# An antibody Fv against a bacterial DUF4377 domain-containing protein

Target sequence: MLRLSLLLAIAVGAAISSWTPTDDCPAADRLYGKIQVVESFADCKVEVVDSFEDLRVQVVESFADEPGEWEMVESFPDYTVTFVESFPDVTIRYVESFPGPRD

Starting Fv: VH: EVQLVQSGAEVKKPGSSVKVSCKASGYTFRRYAISWVRQAPGQGLEWMGVILRAFDLINYAQKFQGRVTITADESTSTAYMELSSLRSEDTAVYYCARQRAGSIYSAGYWGQGTLVTVSS VL: NFMLTQPHSVSESPGKTVTISCTRSSGDIGRHNVQWYQQRPGSAPTTVIYENDKRPSGVPDRFSGSIDSSSNSASLTISGLKTEDEADYYCQSGGSSNFALVFGGGTKLTVL

Predicted starting complex, target first:
């Protein structure tokens, strides 16, 4: 998965845009589906917060097909996550309803 | 109505283990975090650990790492806390507490407490 | 890793107002909700404030909570004090990746 854009500046006085490496964590509006918690080498480093979250997460038993719906699995995930205290790829709030990116 | 009903008081000898149960009702057990919190006589509240089946997650306070085991049986909606190698300093009331909905870092509902007395 | 610091005790007369402070030692107090629990002798704690300033059903509106980012602290304010308010009060917050609940040391409120 690509979360960063590669920008190329065309010559003739234009500033050259740098390419920033992407990580494996999708944008908040695509972070849903089968999720596996792992200790290392996760697709996403996730910080759980009480406010100002990037994504409201609802754990569902099946059919996690909308943004923020997470079906927790032990194998064959769509994405892997690890929980961190700082420098996250995404911040989440764990909710009962109305999952999705924060507006 | 959310209820957490704990097992009865226990008297234990130093060096033994205790396993306290917390039977939950009134909600979908696996969806909410349950923490274990203890309170020694005349002292404050001390977090011991948490279980959240939905995230397949069990964590312990560093102080208890290696002596505490938190488990759950989803079929009976029951959480357990086992503390081993008991010392007199482990004499306390042990509580289970469930998070408030939407607030994983909270203790919205509390069990009645289980007194564990460790004496020789 | 952080601590929450509360005064050991406070006292005030019936009908008056008391404020109990709760100071977070590190990290921004505004990033993680503060709860307040009341505990009467022999009983389990009960929530009087959650999410910084909200009251559960059944908690009278003379209980209020607030956050002060400049002092990195939370406050529980009880107005119109009643003798039944005599209890221990604990603030609590979180934010650790292990989902720890961090409690303040507790404050004994005496209503004289």
């Amino acid at each position: 998965m690509l979360r960063l854009s590669l920008l190329l500046a065309i010559a003739v006085g234009a500033a050259i845009s740098s390419w920033t490496p992407t990580d494996d964590c999708p944008a908040a509006d695509r972070l849903y589906g089968k999720i596996q918690v792992v200790e290392s080498f996760a697709d996403c480093k996730v910080e759980v917060v009480d406010s100002f979250e990037d994504l409201r997460v609802q754990v569902v038993e099946s059919f996690a097909d909308e943004p923020g719906e997470w079906e927790m699995v032990e194998s064959f995930p769509d994405y892997t996550v690890t929980f961190v205290e700082s420098f996250p790829d995404v911040t989440i709030r764990y909710v009962e309803s109305f999952p999705g990116p924060r507006d | 109505e959310v209820q957490l009903v704990q097992s009865g008081a226990e008297v234990k000898k130093p060096g033994s283990s205790v396993k306290v149960s917390c039977k939950a009702s009134g909600y979908t057990f696996r969806r909410y975090a349950i923490s274990w919190v203890r309170q020694a006589p005349g002292q404050g509240l001390e977090w011991m650990g948490v279980i959240l089946r939905a995230f397949d997650l069990i964590n312990y306070a560093q102080k208890f790492q290696g002596r505490v085991t938190i488990t759950a049986d989803e079929s009976t909606s029951t959480a357990y806390m086992e503390l081993s190698s008991l010392r007199s300093e482990d004499t306390a009331v042990y509580y289970c507490a469930r998070q408030r909905a939407g607030s994983i870092y909270s203790a919205g509902y509390w069990g009645q407490g289980t007194l564990v007395t460790v004496s020789s | 890793n952080f601590m929450l610091t509360q005064p050991h005790s406070v006292s005030e007369s019936p009908g008056k107002t008391v404020t109990i402070s709760c100071t977070r030692s590190s990290g921004d107090i505004g990033r993680h909700n503060v709860q307040w629990y009341q505990q009467r002798p022999g009983s389990a704690p009960t929530t009087v404030i959650y999410e910084n300033d909200k009251r559960p059903s059944g908690v009278p509106d003379r209980f209020s909570g607030s956050i002060d980012s400049s002092s990195n602290s939370a406050s529980l304010t009880i107005s119109g004090l009643k003798t039944e308010d005599e209890a221990d009060y604990y603030c609590q917050s979180g934010g650790s990746s292990n989902f720890a609940l961090v409690f303040g040391g507790g404050t004994k409120l005496t209503v004289l």

The site combined hydrophobic target residues (V48, V59, M72, F83, Y94) with acidic ones (E47, D50, E61, E74, E85, E96). CDR-H2 covered M72 and its neighbours, CDR-H1 and CDR-H3 approached E96, CDR-L1 followed E47 to D50, and CDR-L3 lay along F83 to E85.

All structures and binding changes were computed, not measured in the lab. Binder residues are marked VH or VL and numbered sequentially along each chain; unmarked residues are the target's. Each design was built on the incumbent, the best one so far.

## The surface around F83 and Y94

The VL S97N variant was predicted to associate with the target about as readily as the starting Fv, which remained the incumbent. Serine had rested against F83, V84 and E85 and hydrogen-bonded to E85. Asparagine merely leaned on E85, though new hydrogen bonds elsewhere, to V48 and S51, may have compensated.

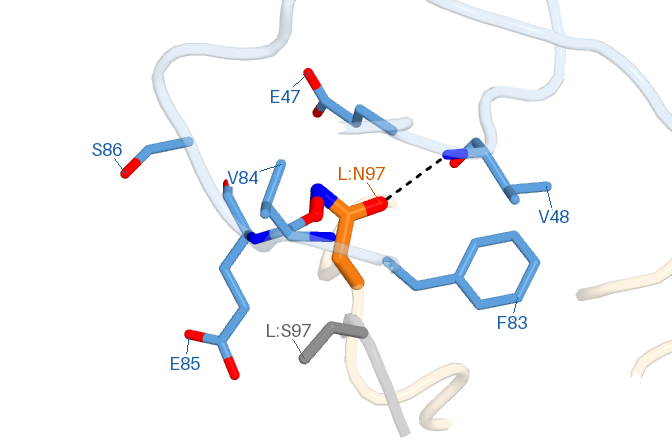
VL S97N near F83, V84 and E85, with the old side chain gray, the new one orange and target residues blue. Here and below, any dashes link polar atoms that lie close in one sampled model; only those that persist from model to model count as bonds in the text.

VH I104G was expected to bind about as well as the incumbent. Isoleucine had only grazed V48 and Y94, so there may have been little to lose, but the variant could not be placed reliably.

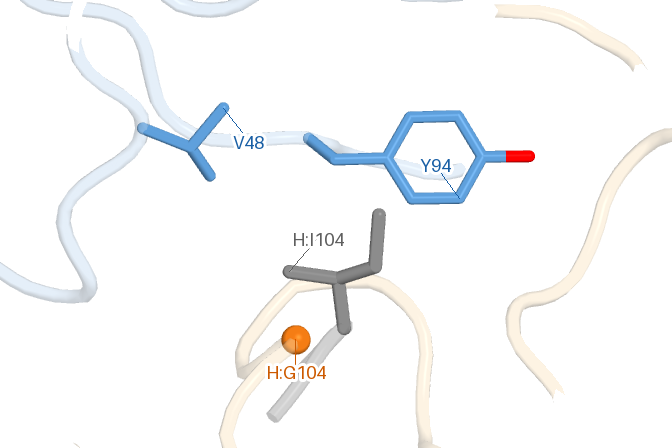
VH I104G beside V48 and Y94.

With VH F55W and VH D56F, the Fv was predicted to grip far more tightly, and this became the incumbent. Tryptophan kept the contacts with V59, M72 and Y94, though not F83 in this model. VH position 56 traded an acid close to E74 for a ring against M72, V73 and E74. Relieving repulsion while burying more surface would explain the gain, but neither substitution was tested alone. Backbone hydrogen bonds also shifted, forming at E96, S51 and D50 and disappearing at Y94.

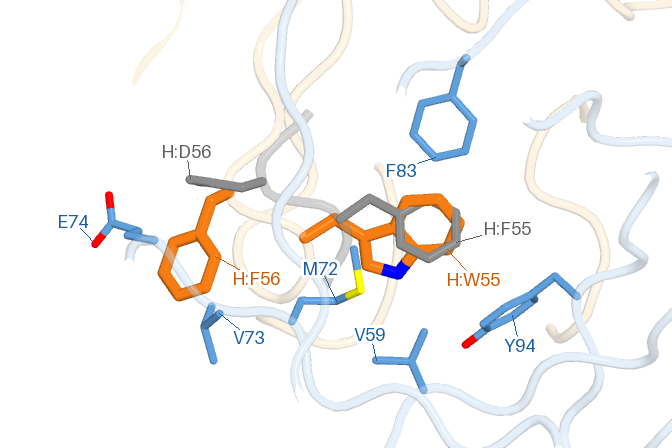
VH F55W and VH D56F among V59, M72, V73, E74, F83 and Y94.

## CDR-L1 and the VH loops near E96

Under VL R31L, the modelled interface became far weaker. Arginine had formed a salt bridge with E47 and a main-chain hydrogen bond with D50. Leucine cannot pair with an acid, a plausible cause, although the variant gave no dependable structure to inspect.

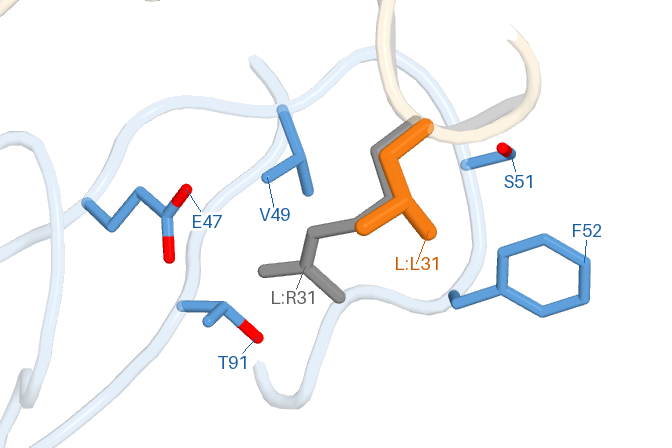
VL R31L laid onto the earlier pose, near E47, V49, S51 and F52.

The design combining VH R31F and VL H32S was predicted to associate far less readily. In the incumbent, the arginine paired with E96 and the histidine lay against V49. Either loss could have mattered, and the variant's placement was too uncertain to say more.

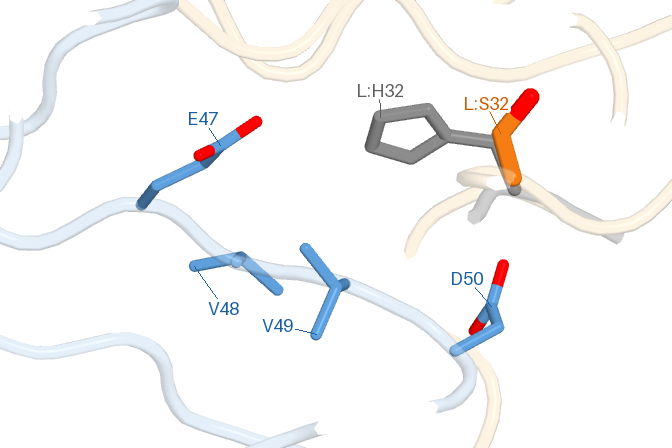
VL H32S laid onto the earlier pose, beside E47, V48, V49 and D50.

VL G30A was expected to bind about as avidly as the incumbent and was not kept. Glycine's backbone hydrogen bond to S51 gave way to glancing contact with S51 and F52, suggesting that this bond was dispensable.

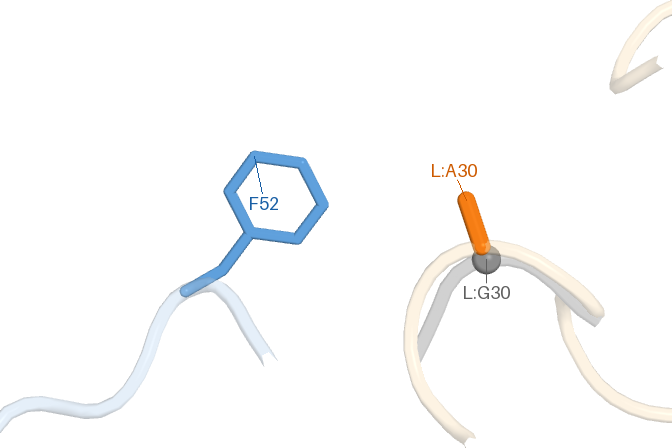
VL G30A next to F52.

Once VH I104R was made, the computed grip loosened. Where isoleucine had brushed V48, arginine settled against Y94, but VH A101 and VH G102 lost their hold on E96, and VL S97 lost its backbone bond to E85. Accommodating the long side chain may have cost more than it gained.

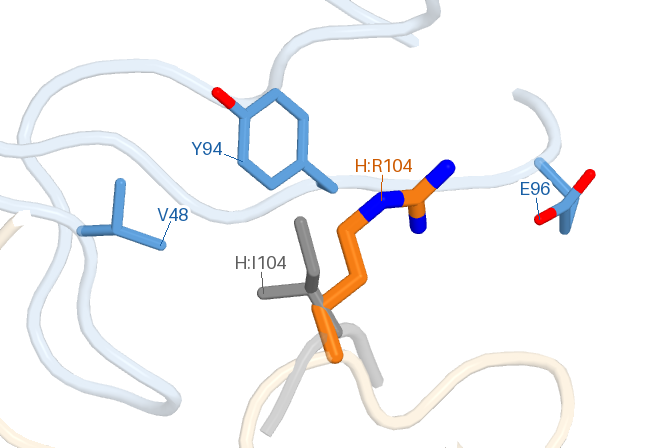
VH I104R with V48, Y94 and E96.

VH A101S together with VL G30R strengthened the predicted interface, and both were carried forward. Serine sat against E96 as alanine had, while arginine preserved the backbone bond to S51 and reached F52. Arginine's flat end suits an aromatic neighbour, but the credit could not be divided between the substitutions.

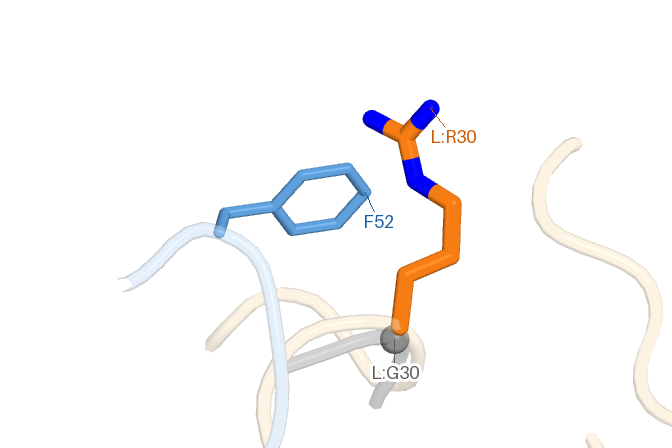
VL G30R next to F52.

With VH R31D and VL H32Q, the Fv was predicted to associate far less readily. The E96 salt bridge and V49 contact disappeared, neither new residue engaged the target consistently, and the Fv sat differently. Aspartate might be repelled by E96, but these positions had again changed together, so neither could be blamed alone.

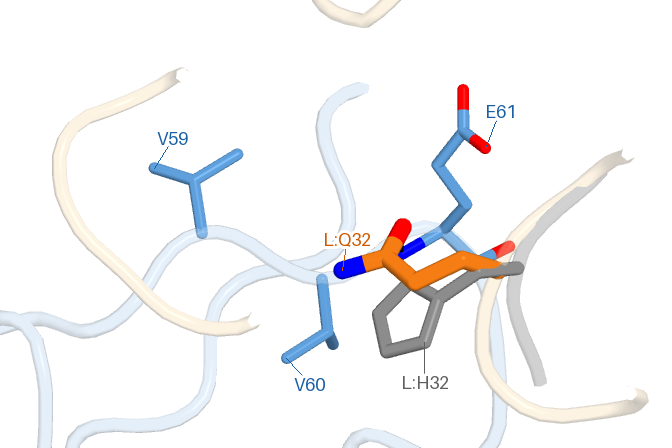
VL H32Q near V59, V60 and E61, with the old binder laid onto the new pose.

VH G102K was expected to bind about as well as the incumbent and was set aside. Lysine gave up glycine's backbone bond to E96 but stretched along Y94, V95 and E96, while VH S103 gained a hydrogen bond to D50. It looked like an even exchange.

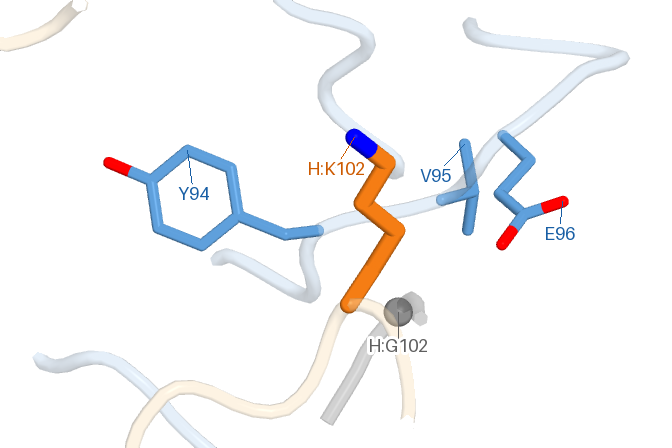
VH G102K alongside Y94, V95 and E96.

## CDR-L3 and the VH side of the site

VL S96F loosened the predicted grip. Serine had scarcely reached E85, whereas phenylalanine pressed against it. A nonpolar ring is a poor partner for a carboxylate and may have shielded it from water without offering a hydrogen bond.

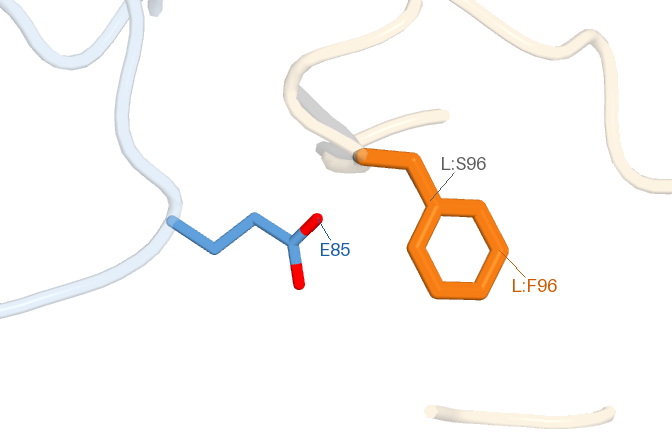
VL S96F beside E85.

Under VH F56K and VH S101I, the modelled interface became far weaker. Lysine still lay along M72, V73 and E74, even bonding to the M72 backbone, and isoleucine still met E96. Elsewhere, VH W55 lost the F83 contact it had in the incumbent, VH G102 its bond to E96, and VL R30 its contact with F52. Either substitution could have disturbed the wider fit.

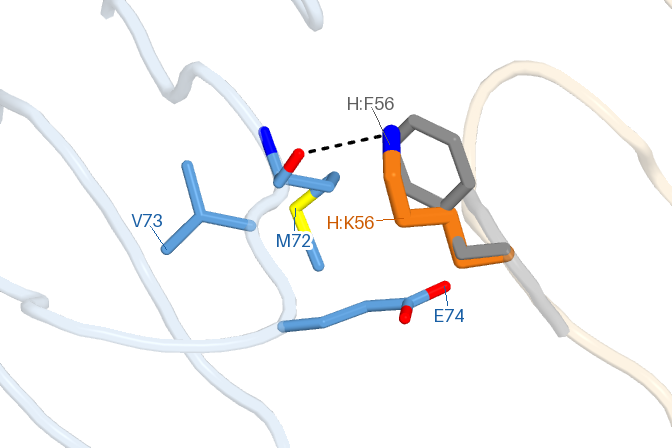
VH F56K near M72, V73 and E74, with the old binder laid onto the new pose.

The VL S97W variant was predicted to associate less readily. Tryptophan stayed against V84 and E85 and retained the backbone bond, but lost F83 and serine's side-chain bond to E85. Asparagine had lost those too without penalty, so the ring's bulk may have been the difficulty.

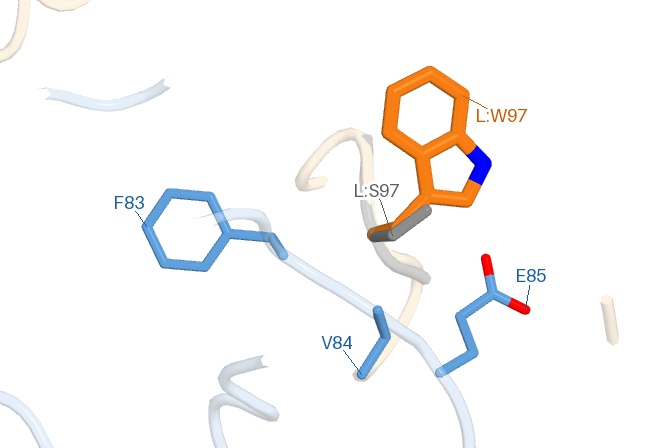
VL S97W with F83, V84 and E85.

VH Y32P was expected to bind about as avidly as the incumbent, which stayed in place. Tyrosine by then only skimmed E96, and proline made no lasting contact, so apparently little was sacrificed. Meanwhile VH W55 reached W70, and VH L57 met V37 and F83.

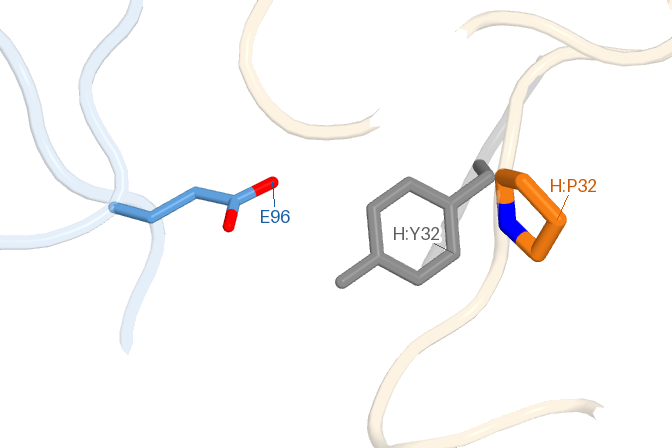
VH Y32P near E96.

Once VL F99D was made, the computed grip was far looser. Phenylalanine had nestled against V48 and F83; aspartate abandoned both and brought a negative charge close to E85. VL S97 also slipped off F83 and V84. Lost hydrophobic contact and added repulsion probably both contributed.

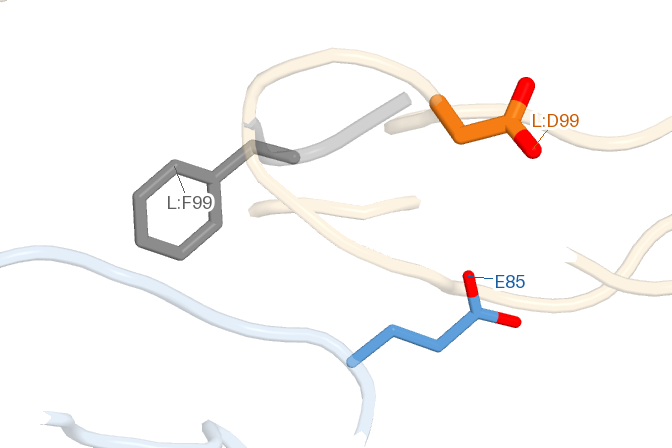
VL F99D near E85, with the old binder laid onto the new pose.

Under VL S97K, the predicted interface became stronger, making this the incumbent. Lysine kept the contacts with F83, V84 and E85 and the backbone bond, although serine's side-chain bond went and VL R30 left F52. Unlike asparagine or tryptophan, it preserved the F83 contact and brought positive charge near E85. That may explain the gain, though no salt bridge was seen.

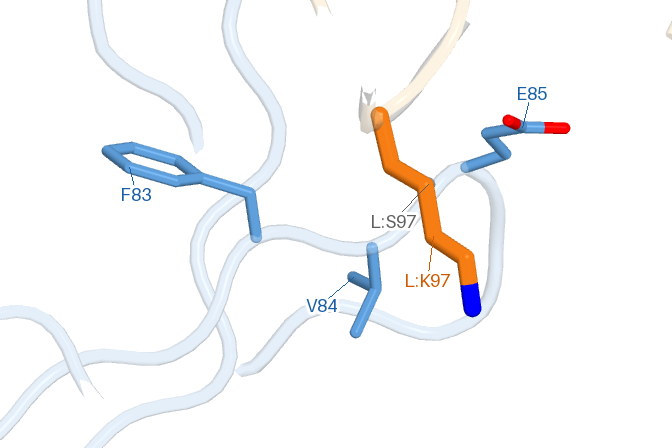
VL S97K with F83, V84 and E85.

## The whole interface

The best design carried VH F55W, VH D56F, VH A101S, VL G30R and VL S97K. It was predicted to bind far better than the starting Fv, and its interface was modelled with confidence.

Final Fv: VH: EVQLVQSGAEVKKPGSSVKVSCKASGYTFRRYAISWVRQAPGQGLEWMGVILRAWFLINYAQKFQGRVTITADESTSTAYMELSSLRSEDTAVYYCARQRSGSIYSAGYWGQGTLVTVSS VL: NFMLTQPHSVSESPGKTVTISCTRSSGDIRRHNVQWYQQRPGSAPTTVIYENDKRPSGVPDRFSGSIDSSSNSASLTISGLKTEDEADYYCQSGGSKNFALVFGGGTKLTVL

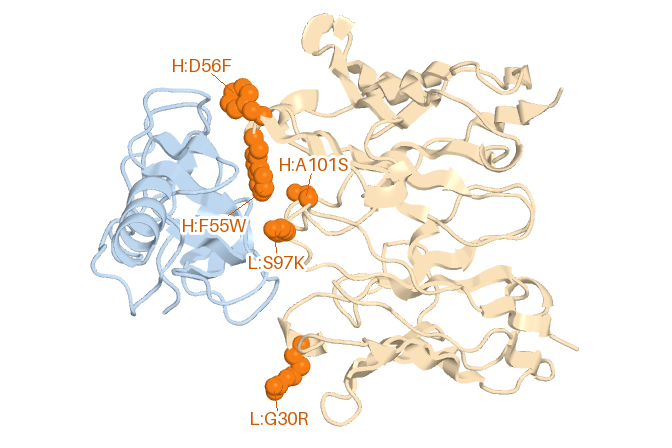
The final complex, with the target pale blue, the binder pale orange and the side chains that differ from the start as orange spheres.

The predictions favored aromatic side chains on the target's hydrophobic patches: VH W55 against V59, M72, F83 and Y94, VH F56 along M72 to E74, and VL F99 on V48 and F83. Around these they favored basic residues facing acids, with VL R31 at E47, VL K97 beside E85 and probably VH R31 at E96. Support for VH W55 and VH F56, for VH R31 and VL H32, and for VH S101 and VL R30 came only from paired substitutions. VH R30 at E61, VH Y105 at V48 and VL N33 at D50 also lined the interface but were never varied.

The predictions argued against acids near the target's glutamates, large rings at VL 96 or VL 97, arginine at VH 104, and giving up established salt bridges. Positive charge alone was not enough on this acidic surface: it appeared to help where the side chain also preserved the local packing and backbone hydrogen bonds.